Designing a minibinder against a Bacteroidota dipeptidyl aminopeptidase/acylaminoacyl-peptidase

The starting design is an 86-residue minibinder that meets its target, a Bacteroidota dipeptidyl aminopeptidase/acylaminoacyl-peptidase or perhaps one domain of it, with a strand, loops and a helix. All structures and binding outcomes here come from a computer model, and none has been measured.

Target: MSNVRSYRWNFQLMAAQGYVVVAPNRRGVPSFGQEWLDQISGDYSGQNIRDYLSAIDDVAREPWADETRMGCVGASYGGYSVYFLAGHHQKRFKAFIAHCGIFDFDSMYGETEELFFINNDYGGPYWDKENATAMRSYANSPHKFVDRWDTPILIITGERDYRIPYTQSLEAFTAARVRGIPARLLEFQDEAHQVFKPQNSMVWNREFFGWLDKYVKQAE

Starting design: SEEKFFVMFAFGFFDDDDDDDDDDDDFDVIIVLPGMPKSEAKIFEEKFDSRLRDARADDDDDVIADVIRIAVEVLREIFEEEEKRS

This is the structural model for those sequences.
């Protein structure tokens, strides 16, 4: 049975809160972040990130968009995208939210239950110095750009997530706090990669929209 | 109108294991505006899918930036057509 507590990404609820939701995704690919990672791993010039920022600017220039009140949210590989953009967005976003995101590719390799996926996505293990694809993947790991983080971030994880372990979220939260960035960590002791329990979904939605209300709706 | 909306970029919504109603409308890009009628959302999906197929004719590699731009262009077209019908 589908209801509000089974939706992590309820775009209609977000729109009811006054947000235009732009949700770029790709059919047949489980995560936008996976496609983005492939493009980054092949790009030494930085052109791909500049192209993405330009497209975000095209949205921001639309007559219906308040370019001073934009947020960026994502889960799983989309959480990777949030972490990466946090270090590259050049102050376009007022707030970030990452749920079960990949932050540190090196530690992820030794922690995930889905190593086959990681070998395929990254190109190989972090020690394979002769593997150019793998080396590019690890060089673009989001944790290597936290010195550029400047924007409030809400980090959400389930403690039973063995796909993208909650330690990824602990690392990201620690980095944000040491950097002096407004940050909050929301852990669900009884959830895995998704949020299925009704009371957890209520907390998730309250914290999610509370963060956006504080930093996006009420942005100066 | 004259009101501007807050904007949310949302990435990586692959958690659809318990949503059987997603199989007919969860694809490339979703732009959801406050108050958009279902009929407009369907027109958007149709036009967007068509434009995206045309853009993919040369290669299967989609650049996420181009996907976003196509979505914005389709939305502009819908609004222009609505003005003419009013």
């Amino acid at each position: 049975m589908s209801n509000v507590r089974s939706y992590r990404w309820n775009f209609q609820l977000m729109a009811a809160q006054g947000y235009v939701v732009v949700a770029p995704n790709r059919r047949g690919v489980p995560s936008f972040g996976q496609e983005w990672l492939d493009q980054i791993s092949g790009d030494y010039s930085g052109q791909n990130i500049r192209d993405y920022l330009s497209a975000i600017d095209d949205v921001a220039r639309e007559p219906w968009a308040d370019e001073t009140r934009m947020g960026c949210v994502g889960a799983s590989y989309g959480g990777y995208s949030v972490y990466f953009l946090a270090g590259h967005h050049q102050k376009r976003f007022k707030a970030f939210i990452a749920h079960c995101g990949i932050f540190d590719f090196d530690s992820m390799y030794g922690e995930t239950e889905e190593l086959f996926f990681i070998n395929n996505d990254y190109g190989g293990p972090y020690w394979d110095k002769e593997n150019a694809t793998a080396m590019r993947s690890y060089a673009n790991s989001p944790h290597k750009f936290v010195d550029r983080w400047d924007t409030p971030i809400l980090i959400i994880t389930g403690e039973r997530d063995y796909r993208i372990p909650y330690t990824q979220s602990l690392e990201a939260f620690t980095a944000a706090r040491v950097r002096g960035i407004p940050a909050r960590l929301l852990e669900f002791q009884d959830e895995a990669h998704q949020v299925f329990k009704p009371q957890n979904s209520m907390v998730w939605n309250r914290e999610f929209f509370g963060w956006l209300d504080k930093y996006v709706k009420q942005a100066e | 109108s004259e009101e501007k909306f807050f904007v949310m970029f949302a990435f990586g919504f692959f958690d659809d294991d318990d949503d059987d109603d997603d199989d007919d409308d969860d694809f490339d890009v979703i732009i959801v505006l406050p108050g958009m009628p279902k009929s407009e959302a369907k027109i958007f999906e149709e036009k967007f899918d068509s434009r995206l197929r045309d853009a993919r004719a040369d290669d299967d590699d989609d650049v996420i930036a181009d996907v976003i731009r196509i979505a914005v262009e389709v939305l502009r077209e819908i609004f222009e057509e609505e003005e003419k019908r009013s």

Binder residues 7 to 11 form a strand hydrogen-bonded between two target strands, around V22 and V73. A binder loop runs past the target's V21 and A23, and the binder's second helix lies across the target's A55, E62 and W64. Each step edits the binder and is compared with the baseline, the best design so far.

The first step makes F9→T and I68→V, and predicted affinity decreases sharply. No reliable placement emerges. In the baseline, the strand's F9 sits among the target's V22, I56, V59, M70 and F93, while the helix's I68 touches target P24 and A55. Both replacements are smaller and may leave hydrophobic space unfilled.

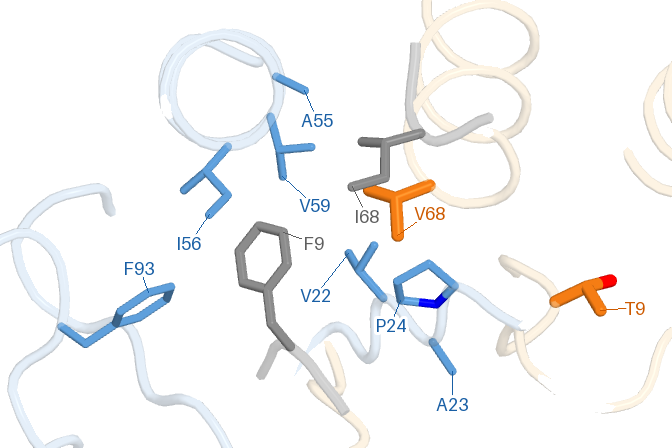
F9→T and I68→V laid onto the earlier pose near target V22, P24 and I56, with old side chains gray, new ones orange and target residues blue. Only one of the repeated predictions is pictured each time, with dashes for its possible hydrogen bonds; the description keeps to bonds found in a majority of the models.

With F6→P, G12→Q and P34→A, the design ranks lower. Just before the strand, P6 keeps the target's Y19 and R69 but loses K217. Just after it, Q12 only grazes the target, as glycine did. The loop's P34 rested on target A15, G18, Y19 and V20, whereas alanine merely brushes A15. That lost packing is a plausible cause, though it is not isolated.

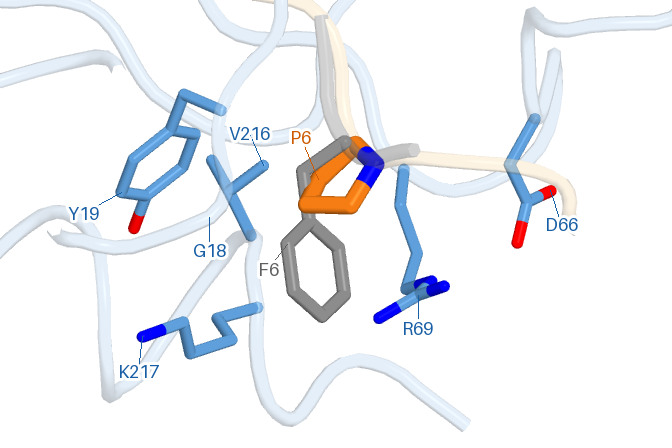
F6→P beside target Y19, R69 and K217.

Next come F6→L and V72→L, which leave predicted affinity about level. L6 retains the phenylalanine's contacts and adds target G18, so a ring seems dispensable here. On the helix, L72 reaches beyond target E62 to D58, V59 and W64, without evident benefit.

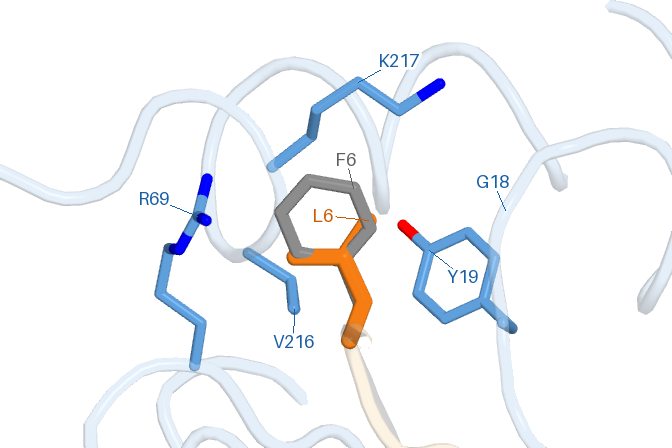
F6→L beside target G18, Y19 and R69.

Combining F9→W, F11→M and G12→I gives much the same rank. The binder's W9 keeps most of its hydrophobic neighbors and hydrogen-bonds to target Y52. At the strand's end, M11 trades target C72 and L85 for W36 and Y52. I12 packs against the target's W9 and F11, which the binder's F13 lets go. Gains and losses may cancel.

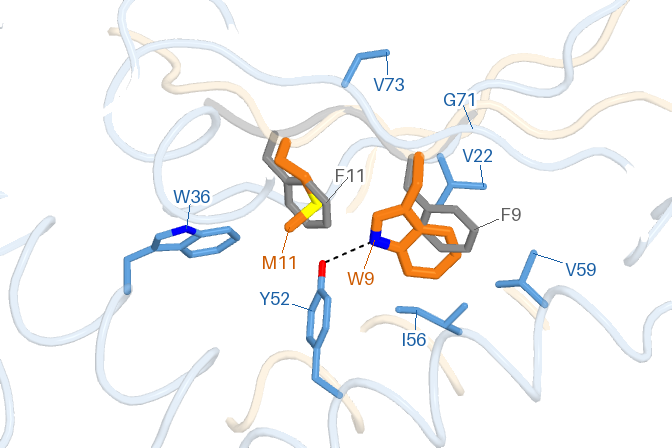
F9→W and F11→M among target V22, W36, Y52 and I56.

After M8→H and G12→V, the modelled interaction gets much weaker. The binder has no dependable pose. Its M8, in the strand, lay against the target's Y19, V73 and L212, a greasy site that probably suits a polar ring poorly. Valine may also restrict the backbone where the strand ends.

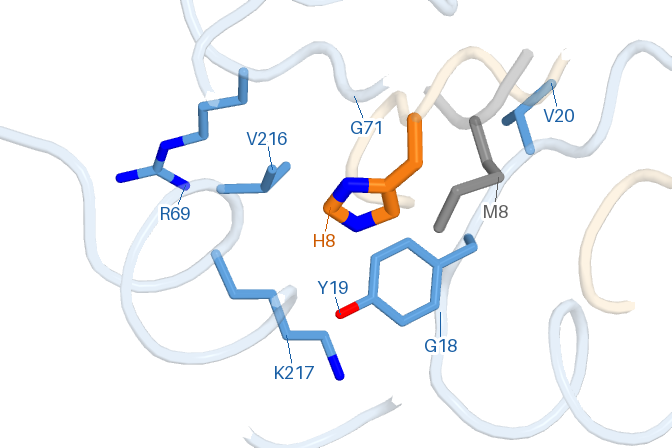
M8→H near target Y19, V20 and G71.

The pair M8→P and D60→T is far inferior by the score. Again the placement is uncertain. The binder's loop residue D60 had no steady target contact, but its M8 formed backbone hydrogen bonds with target V20 and V22. Proline lacks an amide hydrogen and probably disrupts this pairing.

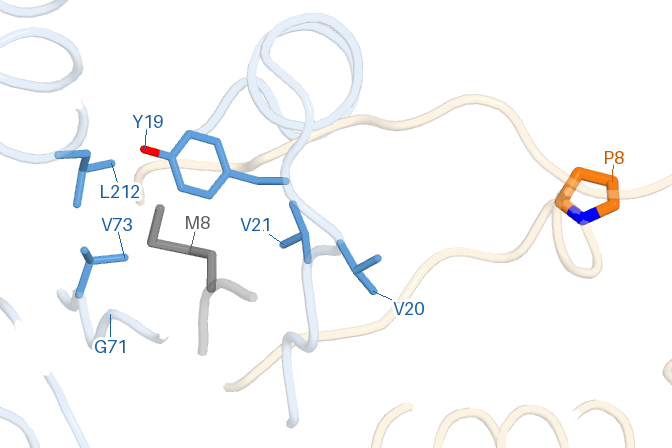
M8→P laid onto the earlier pose near target Y19, V20 and V73.

For M8→W, A10→V and R56→D, predicted affinity decreases steeply. The model cannot settle on a complex. Aspartate would remove the like-charge pairing between R56, on the binder's first helix, and target R26. However, tryptophan and valine both add bulk to the strand, where A10 bonded to target V22 through its backbone, and crowding may outweigh any relief.

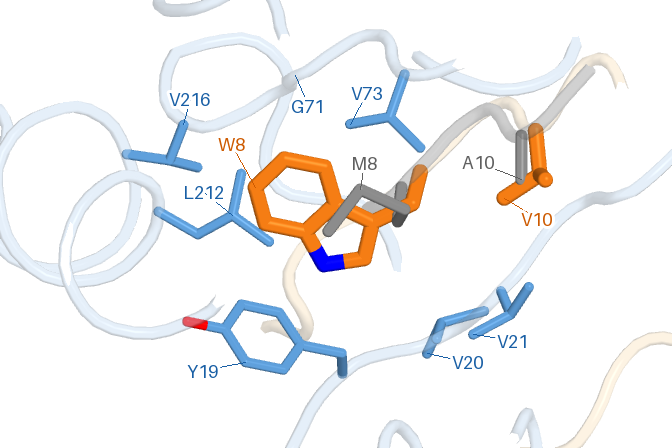
M8→W and A10→V near target V20, V73 and L212.

A step with K4→L and F11→W ranks far lower. It yields no trustworthy pose. The binder's K4, in the opening loop, lay along target W64, A65 and D66, and leucine removes its charge. The binder's F11 fitted among target P24, C72, G78, S81 and L85, where tryptophan may be too large.

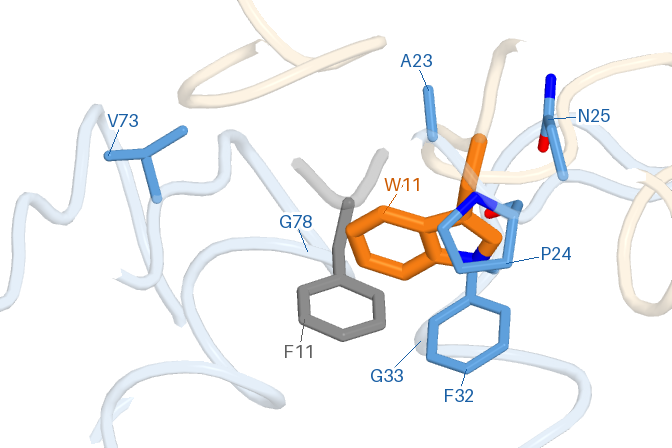
F11→W laid onto the earlier pose near target P24, F32 and G78.

On the second helix, V72→A and R76→M make the modelled interaction much weaker. A72 still touches the target's E62 and adds V59, but M76 gives up the salt bridge to E62 and rests on target P63. The binder shifts, losing hydrogen bonds to target Q39 and D51. The charge pair may have held the helix in place, although the smaller residue 72 could also matter.

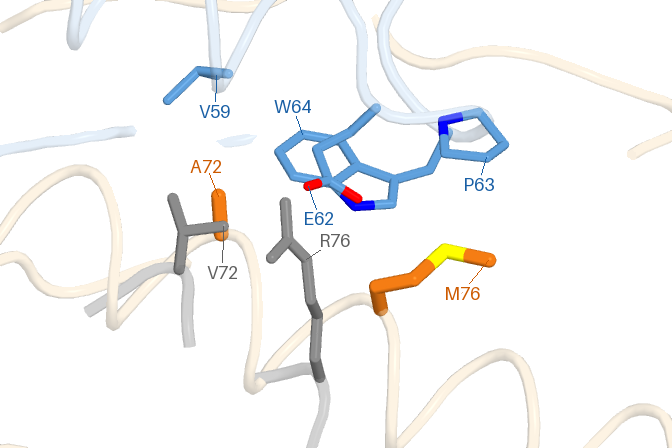
V72→A and R76→M beside target V59, E62 and P63.

Making F11→Q, V72→I and L75→T brings a large decrease in predicted affinity. No convincing arrangement is found. Glutamine puts a polar group in the phenylalanine's largely nonpolar pocket, isoleucine adds bulk by target E62, and threonine replaces a helix leucine that covered target W64. Their effects cannot be separated.

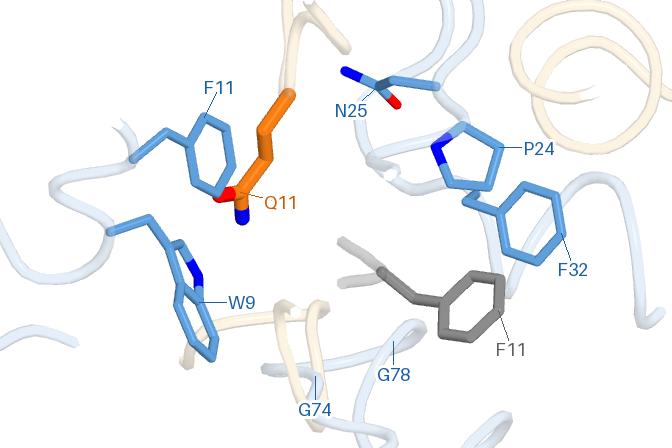
F11→Q laid onto the earlier pose near target P24, F32 and G78.

With M8→F, F14→S and I68→Q, the design is greatly inferior by the score. Its position is unresolved. A rigid ring replaces the flexible methionine near target V73, the loop loses the ring that touched target H193, and a polar amide takes over the helix's contact site at target P24 and A55. Any of these could spoil the packing.

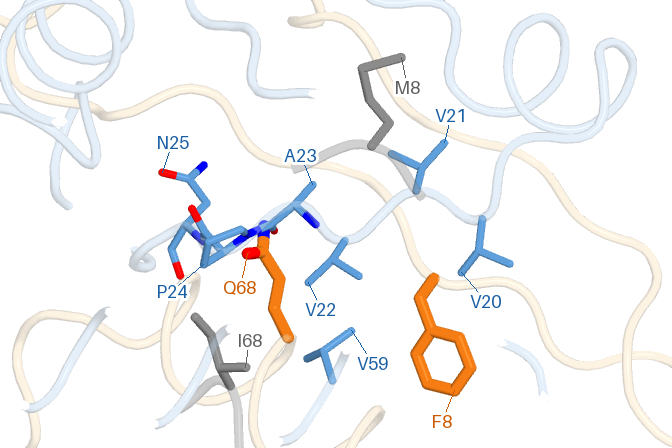
M8→F and I68→Q laid onto the earlier pose near target V20, V22 and P24.

The edits K4→F and F11→Q rank far below the baseline. Without a credible pose, only the old contacts offer clues: the binder gives up its lysine beside target D66 and its ring beside target C72 and L85. Either loss, or their combination, may be responsible.

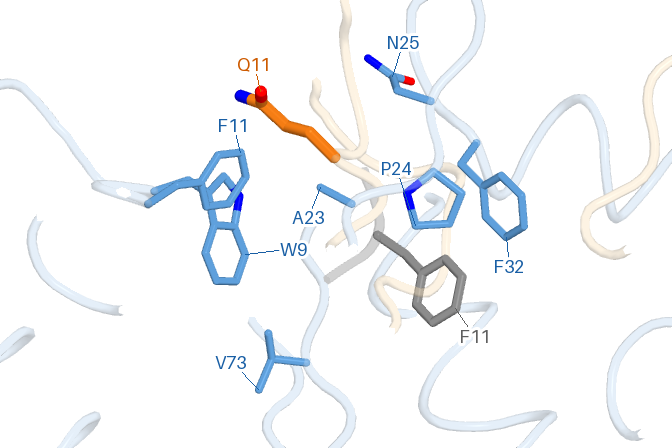
F11→Q laid onto the earlier pose near target P24, N25 and V73.

Under F6→I, M8→Y and I68→F, the modelled interaction weakens greatly. The binder is not reliably placed. Isoleucine resembles the leucine tolerated at position 6, so suspicion falls on the new rings, which face target V73 and L212 from the strand and target P24 and A55 from the helix.

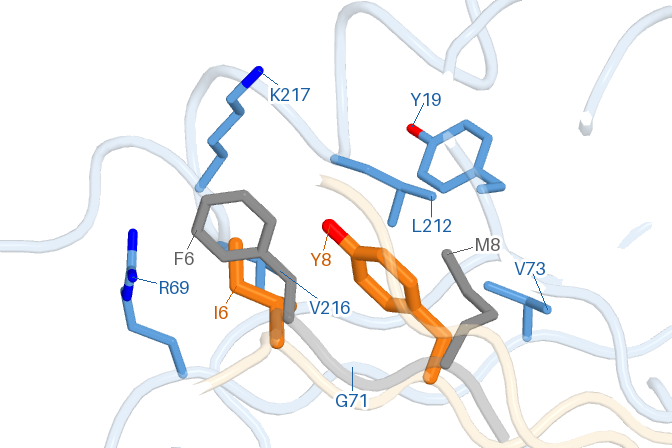
F6→I and M8→Y near target Y19, V73 and L212.

When P34→F accompanies V72→L, predicted affinity decreases. The binder's F34 touches target A15 and A16 but abandons G18, Y19 and V20, while its L72 again reaches target D58 and V59. Since L72 appeared earlier in a neutral step, losing the proline's compact fit is the likelier cause.

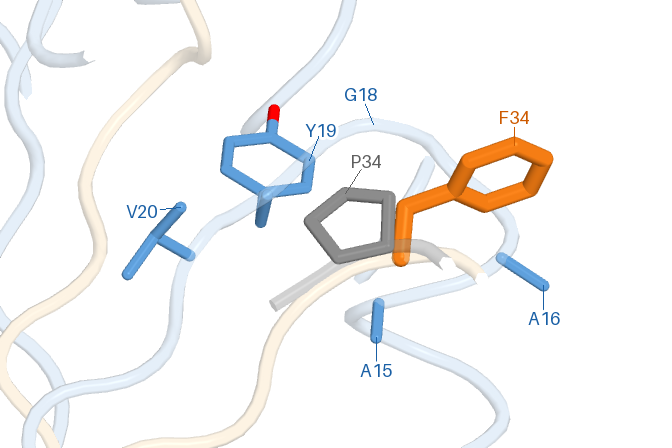
P34→F beside target A15, A16 and Y19.

The combination F11→H, R56→A and I68→V ranks much lower. No firm pose results. Alanine removes the like charge near target R26, but histidine makes the strand's end more polar and valine shortens the helix's reach toward target P24. Those packing changes may dominate.

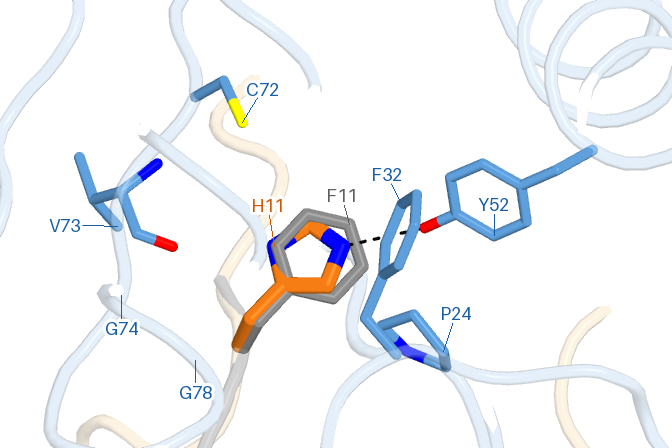
F11→H near target P24, Y52 and C72.

With D25→V, F27→M and I30→P, the design is superior by the score, and it becomes the baseline. Binder position 25 has no steady target contact before or after, and M27 loses the phenylalanine's faint contact with target N25, R26 and R27. P30 stops packing on the target's F11 but keeps the backbone bond to A23. Elsewhere, binder I31 gains target W64 and binder V67 gains target P24. Proline may steady this loop, but the contacts do not single out an edit.

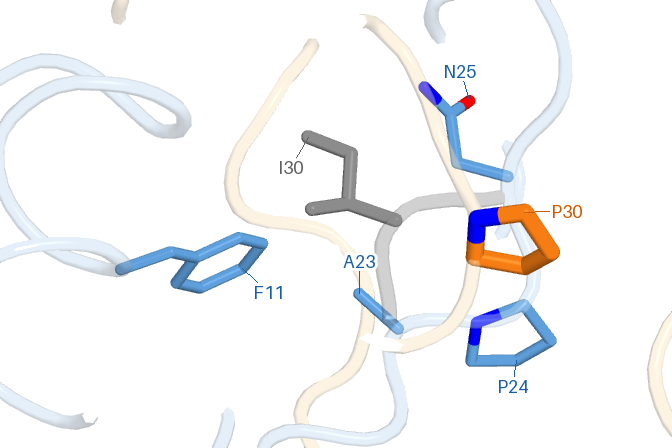
I30→P beside target F11, A23 and P24.

On this baseline, F5→H, F11→Q and D15→L leave the rank essentially unchanged. In the opening loop, H5 keeps target W64 but loses V20. Q11 hydrogen-bonds to target Y52 while losing the backbone bond to A75, and the loop's L15 moves from target S31 to V29 as the binder shifts. Glutamine can therefore be accommodated at position 11, so its earlier results may reflect the accompanying edits or the earlier baseline.

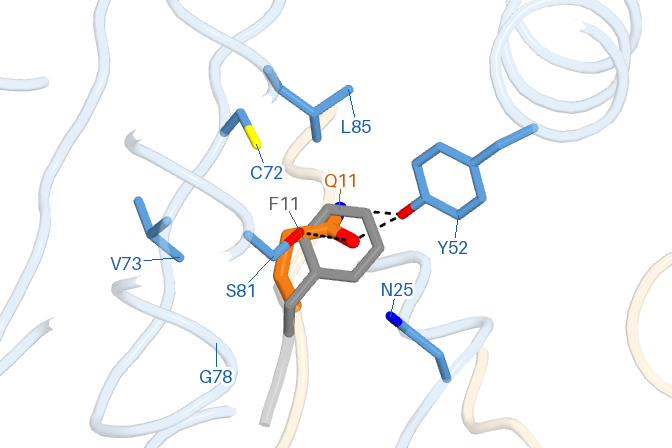
F11→Q among target Y52, C72, S81 and L85.

Applying F6→P and M8→I to the same baseline increases predicted affinity, and both edits are kept. P6 preserves the contacts with target Y19, R69 and K217 and the backbone bond to V20. I8 keeps its strand pairing and target Y19, V73 and L212, exchanging M14 and F208 for G71 and V216. Isoleucine favors strands and may fit this site more snugly. Proline at 6 also appeared in a lower-ranked design, so its own contribution is uncertain.

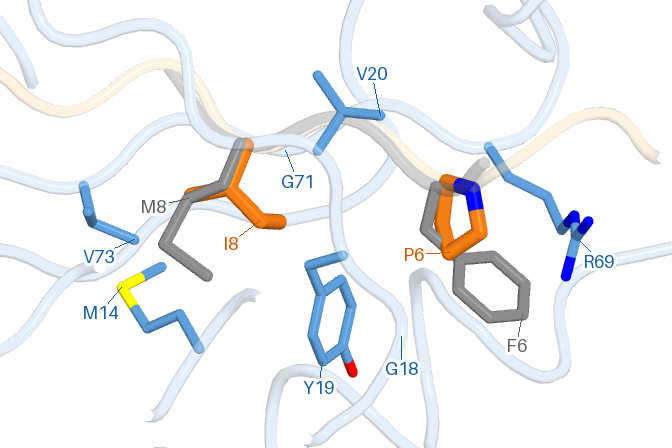
F6→P and M8→I near target Y19, V20, G71 and V73.

This design is the best overall and ranks far above the start, with a confidently predicted interface. It carries F6→P, M8→I, D25→V, F27→M and I30→P.

Final design: SEEKFPVIFAFGFFDDDDDDDDDDVDMDVPIVLPGMPKSEAKIFEEKFDSRLRDARADDDDDVIADVIRIAVEVLREIFEEEEKRS

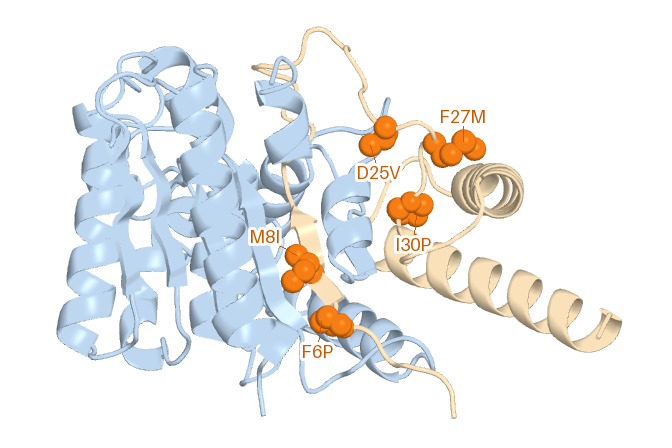
The final complex, with the target pale blue, the binder pale orange and the side chains that differ from the start as orange spheres.

The predictions favor a binder whose residues 7 to 11 pair with the target strands at V20 to V22 and G71 to V73. Binder position 8 appears to want an aliphatic side chain, isoleucine or methionine, since every design with proline or an aromatic ring there ranks far lower. Position 9 suits a large aromatic residue. Position 11 keeps phenylalanine, with methionine or glutamine tolerated in some combinations, while designs with tryptophan or histidine fare poorly.

Around the strand, the predictions favor binder prolines at 6, 30 and 34, and keeping K4. On the helix they favor I68 against target P24 and A55, L75 against target W64, and R76 paired with target E62. Because edits came in groups, these preferences are inferences. They argue against crowding the strand, shrinking the hydrophobic anchors or giving up the helix's salt bridge to E62.